# Mutating a minibinder against a Stenotrophomonas DUF4952 protein

A glutamate stands out on the surface we are looking at, a charged side chain on a glycine-rich strand, close to a loop with two consecutive cysteines. The target is a DUF4952 domain-containing protein from Stenotrophomonas, and the binder is a 63-residue miniprotein. The structures here are models, so every effect on binding is a prediction rather than a measurement.

Target sequence: MSNPMFHPALYVLLLASLSGDRAPAQALADWELQGRADGLARPDTRCQDFLQAMGRKPAGLEYVGCTQDDVSYIKPMQAHYRVAGARAEQVEAYLHATFGMPVLRYTCCGWSNGGPYTWREGADTLRYQIGMGVESLPHDRAEWRRIEAFNVTVEVFRQSP

Starting binder: MKREELEKAAKYYFEKAGPEALSAIYEAIKGMAFARGYRLTKNDYRYLNSKVLELAREEKKKR

Predicted starting complex, target first:
Amino acid sequence: MSNPMFHPALYVLLLASLSGDRAPAQALADWELQGRADGLARPDTRCQDFLQAMGRKPAGLEYVGCTQDDVSYIKPMQAHYRVAGARAEQVEAYLHATFGMPVLRYTCCGWSNGGPYTWREGADTLRYQIGMGVESLPHDRAEWRRIEAFNVTVEVFRQSP
Amino acid sequence: MKREELEKAAKYYFEKAGPEALSAIYEAIKGMAFARGYRLTKNDYRYLNSKVLELAREEKKKR
């Protein structure tokens, strides 16, 4: 009589579940970015791809790098991203639906969401700021697909303003 | 932001929009500055506004 743990189909299903995408690594990274009670990043928080670390990075959004400033009073960290114009509407929609970022509006010379937009998840999570935009002479959304890249920046800071 | 960078931005957007679109220049710079990783203060906006107005006055003298 065989033990249930020797059934090959059961092991394959369990292994496939455990071998799923990078969900375990993303989940660990998400909890590593929890903020202090004041919503500020801890002083030892790593400058990184914050959207990927929180598991909320849309397809098409390319991480460029992270810059940090230990000299300025608020000690900001900024994750920088690009998205090709052909993918920008999907990224805009994702950021709007997921975080509440305002949709982009055209004003002289470009498209933007109007400046930093702040969100946080729960009382103890880190406060994030996000902005999306691009310089553009065309003022029709149909022309977005011809724009090389839109900019997106996500910012946190480690010290109160 | 450094004053040099604000002045360059004012000149760039003024060239693209012209003197009649001052408020649109202001909104464009605010929105796109953060997307590019610049954090503007109220003093930065005040300085930028003064520079755009200066360029507008200089443009009127040419005409």

The glutamate is the target's E135, initially contacted by binder residues Y12, Y13, M32 and R36. The binder's first helix lies against target C108 and C109, while its second lays F34 and A35 across the strands. Each variant is made from, and compared with, the best design so far, which I call the template.

## A35R/R36Q/G37L

Binder A35 rests on target M132, G133 and N151 and makes a backbone hydrogen bond to T153. R36 forms a salt bridge with E135, and the backbone of G37 bonds to Q78. With all three replaced, predicted affinity is far lower. No reliable pose emerges, so crowding at the two small positions and loss of the charge pair are only possibilities.

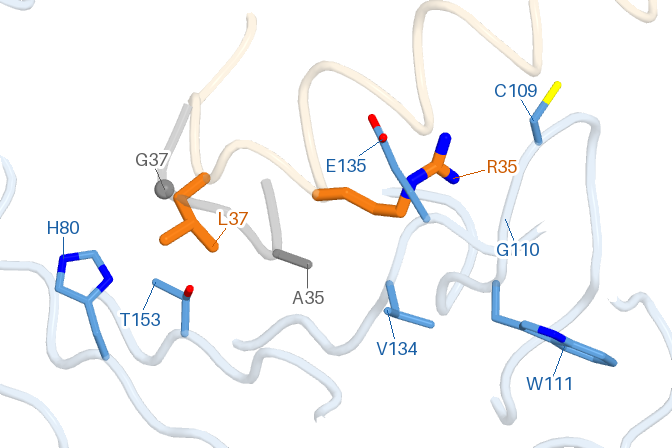
Binder mutations A35R and G37L near target W111, V134, E135 and T153, with old side chains in gray, new ones in orange and target residues in blue. Only one of the repeated predictions is pictured each time, with dashes for its possible hydrogen bonds; the description keeps to bonds found in a majority of the models.

## K30L/A35S/R39Y

Binder K30 grazes target G114 and G115, A35 sits on the strands, and R39 bonds to Q129 and pairs with E155. The predicted effect is negative. L30 and S35 keep their predecessors' contacts, but Y39 moves to target D69, P76 and Q78, and G37 loses its hydrogen bond. Those lost polar contacts may be the cost, though no mutation is isolated.

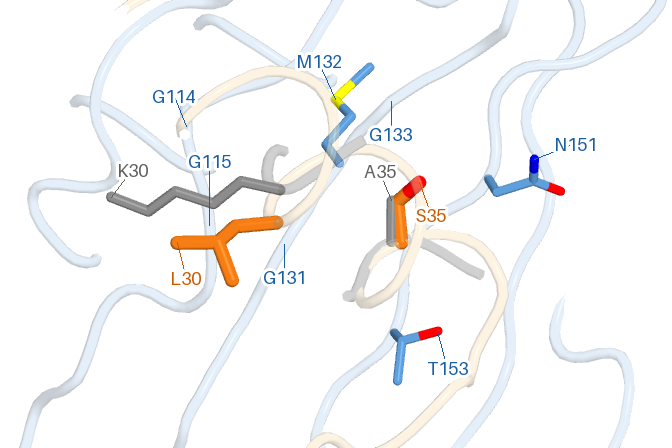
A35S and K30L beside target G114, G115, M132, G133 and T153.

## A35L

Now binder A35, close against target M132, G133 and N151, changes alone. Predicted affinity is lower. Leucine keeps the backbone bond and adds contacts with G131 and V152, while binder M32 leaves target G110. More contact need not mean a better fit: the helix probably sits too close to the strands for a bulky side chain.

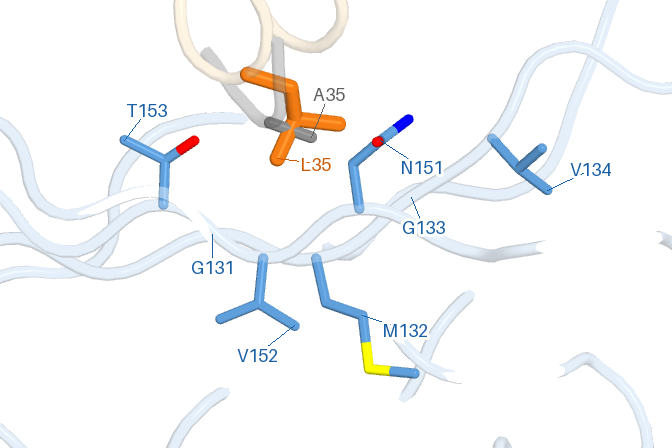
A35L with target G131, M132, G133, N151, V152 and T153.

## K30Y

Binder K30, with its glancing contact to target G114 and G115, becomes aromatic. Predicted affinity is essentially unchanged. The ring settles on G115 and P116, and binder M32 reaches C109, but this extra packing seems to be worth little. The starting design remains the template.

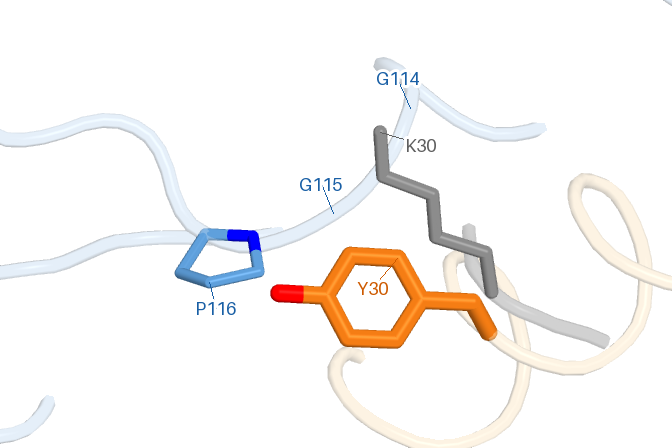
K30Y beside target G114, G115 and P116.

## G31L/R39L

Binder G31 only brushes target S112, G114 and G115, while R39 engages Q129 and E155. Two leucines here have a strongly negative predicted effect, and the complex cannot be modeled with confidence. Leucine may crowd the loop at 31, and it cannot make arginine's polar contacts at 39.

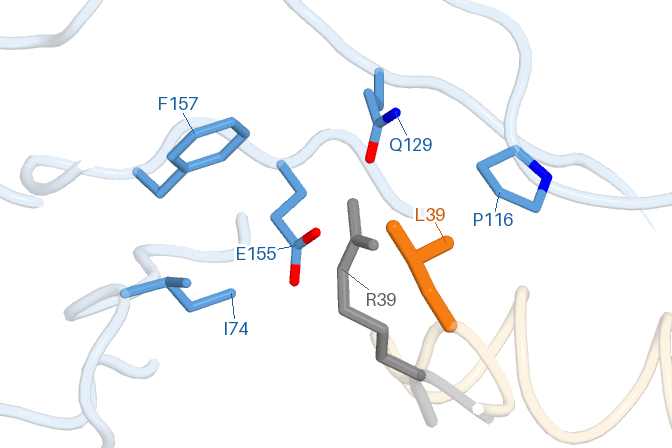
R39L, laid onto the earlier design's pose, near target Q129, E155 and F157.

## A9Y/A28S/K30E

Binder A9 has no stable target contact, A28 lightly touches target T107 and C108, and K30 skims G114 and G115. Predicted affinity is higher, and this variant becomes the template.

Y9 packs against C109 and hydrogen-bonds to E135, S28 bonds to T107, and E30 stays peripheral. Binder K8 now forms a salt bridge with E135, while R36 gives up its own. Tyrosine plausibly suits this spot by offering a ring to the cysteine and a hydroxyl to the carboxylate, but the gain belongs to the three mutations together.

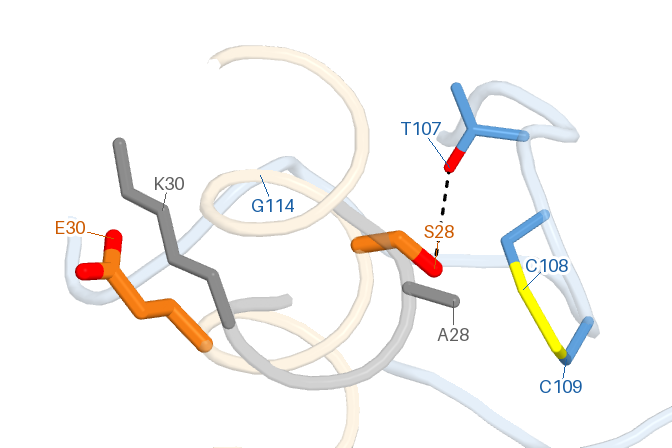
A28S and K30E near target T107, C108, C109 and G114.

## E5Q/G31A

Binder E5 holds a negative charge near target E135, and G31 just reaches S112, G114 and G115. The predicted effect is positive, so both mutations are carried forward.

Q5 hydrogen-bonds to E135, while A31 still makes only slight contact with the loop. The binder shifts: A35 gains backbone bonds to target G133 and N151, and R36 bonds to the backbone of C108. Replacing a repulsion with a hydrogen bond is an appealing explanation, although alanine may also steady the helix.

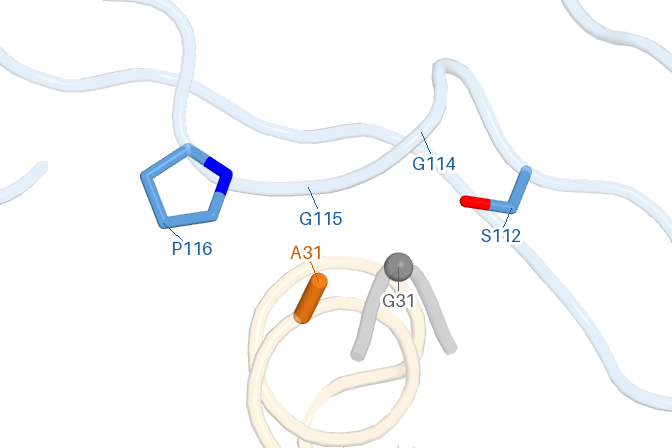
G31A beside target S112, G114, G115 and P116.

## Y12M/A31L/F34Y

Binder Y12 lies on target C108, and A31 skirts the G114–P116 loop. F34 covers P116, Q129, I130, G131, T153 and E155. This combination leaves predicted affinity much lower.

M12 contacts E135, L31 presses on S112 and G114, and Y34 hydrogen-bonds to Q129 and E155. The pose moves, and binder Q5 loses E135. The added bulk at 31 and 34 may displace the helix at a cost the new bonds cannot repay.

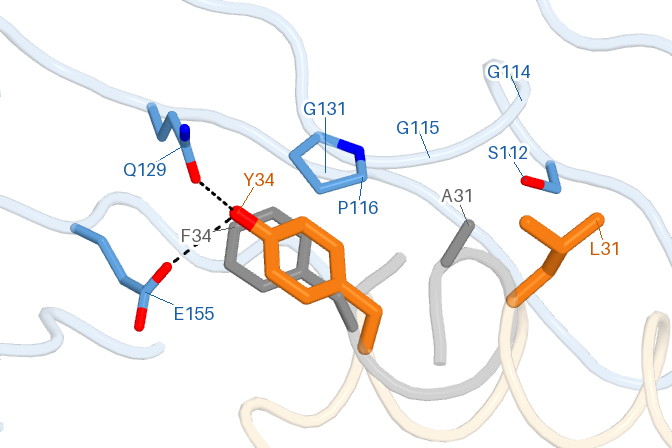
F34Y and A31L with target S112, G114, P116, Q129 and E155.

## K8R

Binder K8 forms a salt bridge with target E135, and arginine preserves the charge. Predicted affinity is higher, making this the new template. The bridge remains, and binder Y9 now also packs against E135. The broad guanidinium group, with several hydrogen-bond donors, probably engages the carboxylate better than lysine's single amine.

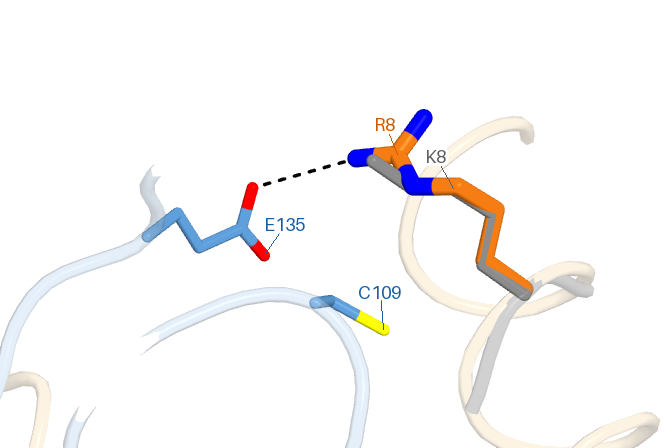
K8R with target C109 and E135.

## E15K/Y26I/Y38E

Neither E15 nor Y26 of the binder touches the target consistently, whereas Y38 packs against target E135. The predicted effect is strongly negative. None of the new residues holds a contact, the binder shifts, and Y9 leaves target C108. An acid near E135 could be repelled, though the other mutations might disturb the binder's own fold.

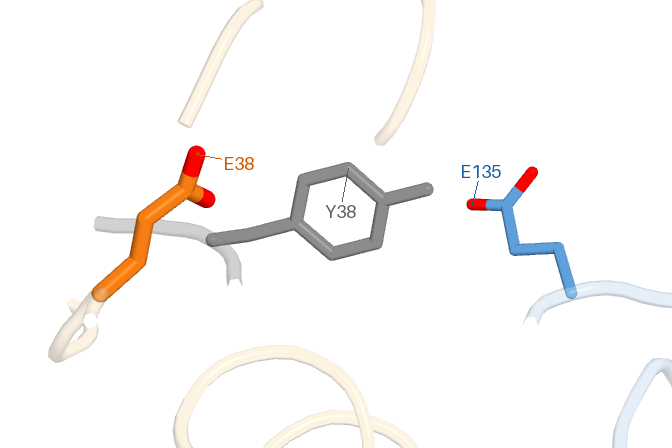
Y38E near target E135.

## R36L

In the template, binder R36 hydrogen-bonds to the backbone of target C108, G110 and W111 and packs against G110, G133 and V134. With leucine, predicted affinity is lower. L36 touches V134 and E135 but has no side-chain donors, which likely explains the loss. Binder R39 regains its salt bridge with E155, evidently without making up the difference.

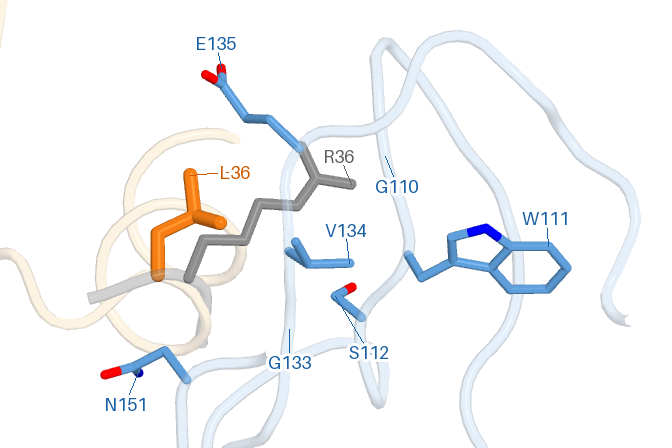
R36L among target G110, W111, G133, V134 and E135.

## E30Q

Binder E30 has no persistent contact with the target, and this mutation removes its charge. The predicted effect is neutral. Q30 makes no lasting contact either, consistent with a position outside the working interface, and the template keeps E30.

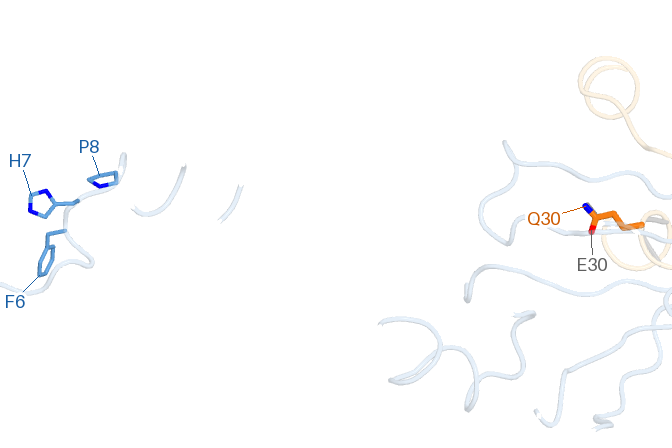
E30Q shown with target F6, H7 and P8.

## E30H/A31G/F34T

Binder E30 is free of the target, A31 grazes its G114–P116 loop, and F34 spreads from P116 across the strands. Predicted affinity is far lower.

H30 finds target I74 and E155, G31 loses contact, and T34 is left with backbone bonds to N151 and T153. In the shifted pose, binder R8 loses its salt bridge. Removing the phenyl ring is my main suspect, since threonine cannot cover the same surface.

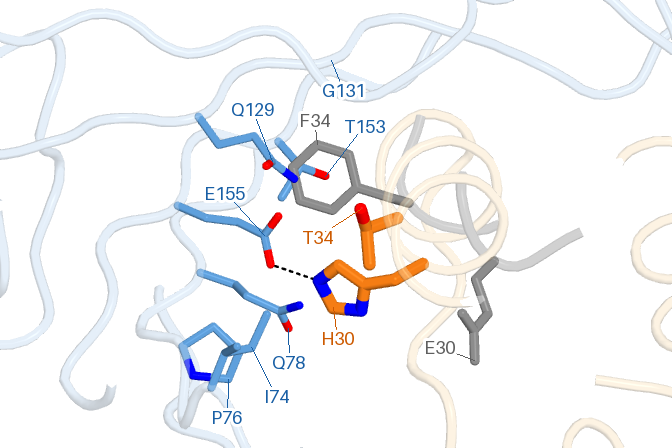
F34T and E30H near target I74, Q129, G131, T153 and E155.

## A31S

Binder A31, at the margin of target G114, G115 and P116, gains a hydroxyl. Predicted affinity stays about level. Serine brushes the same residues, suggesting that either small side chain fits, and alanine stays in the template.

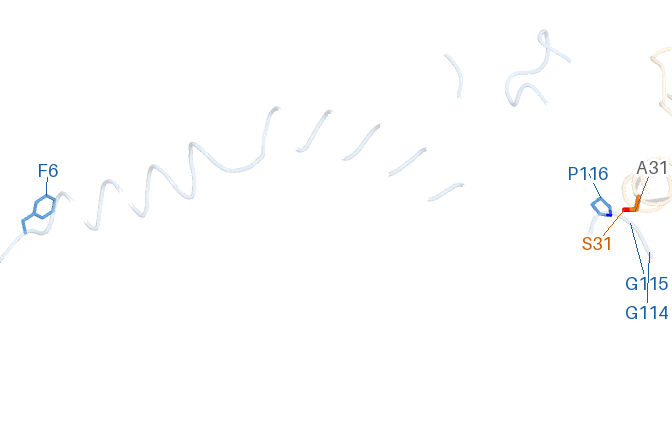
A31S beside target G114, G115 and P116.

## Y26I/F34Y/R36Q

Binder Y26 makes no steady contact, F34 covers the patch around target G131, and R36 bonds to the backbone of C108, G110 and W111. The three mutations have a large negative predicted effect.

I26 remains out of contact, Y34 bonds to E155, and Q36 merely packs on N151. The pose shifts, and binder Q5 again loses E135. Losing arginine's bonds probably contributes, as with R36L, while the tyrosine's share cannot be separated.

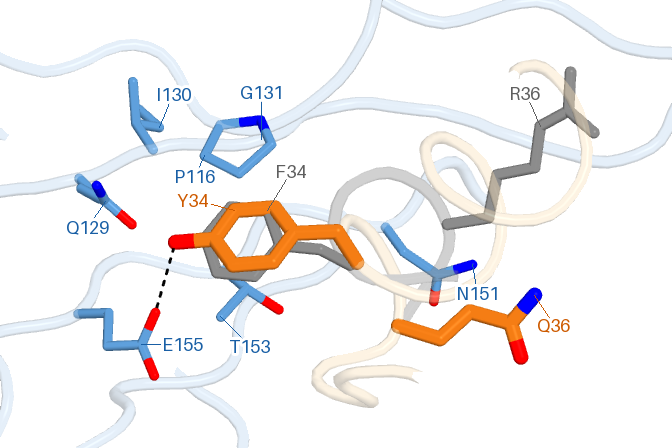
F34Y and R36Q with target P116, G131, N151 and E155.

## R8F/A35N/Y38K

Binder R8 and Y38 both contact target E135, and A35 lies on G131 with backbone bonds to G133 and N151. Predicted affinity is much lower, and no dependable pose is found. Phenylalanine cannot form the salt bridge and asparagine may crowd the strands, but there are no contacts to confirm either idea.

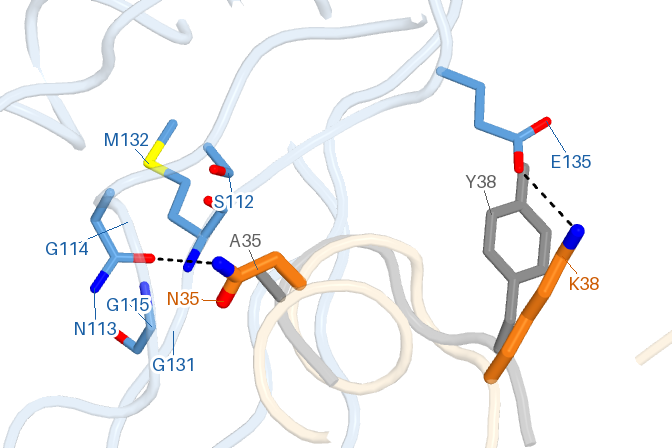
A35N and Y38K near target S112, G131, M132 and E135.

## Q5E/Y9A

Binder Q5 and Y9 both hydrogen-bond to target E135, and Y9 also packs on C108 and C109. Restoring their starting residues has a strongly negative predicted effect. E5 again puts like charges together, A9 loses contact, and the binder shifts. The pair evidently matters, though this does not divide the credit between them.

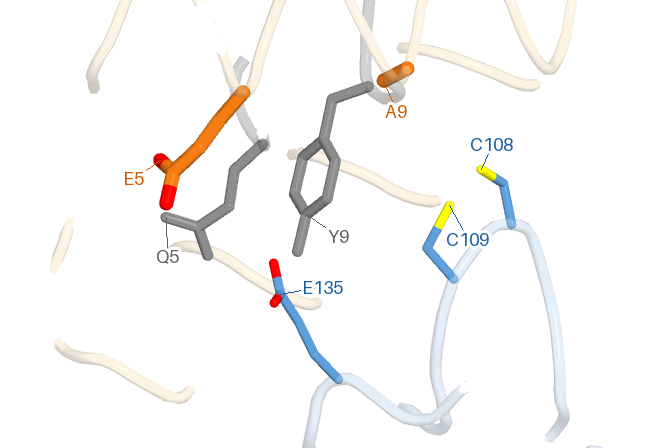
Y9A and Q5E with target C108, C109 and E135.

## What the target favors

The best design is the K8R variant, which carries E5Q/K8R/A9Y/A28S/K30E/G31A relative to the start. Its predicted affinity is far higher than the starting binder's, and its interface is modeled with confidence.

Final binder: MKREQLERYAKYYFEKAGPEALSAIYESIEAMAFARGYRLTKNDYRYLNSKVLELAREEKKKR

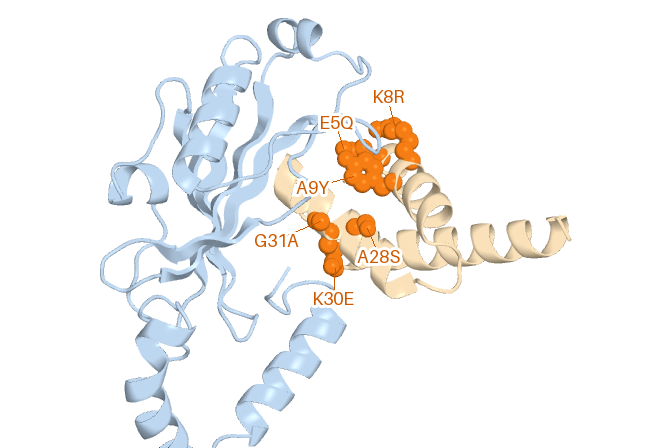
The final complex, with the target in pale blue, the binder in pale orange and the side chains that differ from the start as orange spheres.

The predictions favor surrounding target E135 with hydrogen-bond donors and positive charge from the binder's first helix: glutamine at 5, arginine in preference to lysine at 8, and tyrosine at 9. Binder Y9, Y12 and Y13 cover the target's cysteine loop, and Y38 packs against E135.

On the second helix, they favor a small alanine at 35, where the backbone bonds to the target's strands, and arginine at 36 to reach the backbone of the target's C108–W111 segment. Phenylalanine at 34 provides broad packing, although its replacements appear only alongside other mutations. Position 31 accepts alanine or serine, and 30 is comparatively tolerant.

The models argue against acidic side chains near E135, bulk at 35 and probably 31, and leucine in place of the donors at 36. Additional contacts alone do not ensure higher predicted affinity on this surface.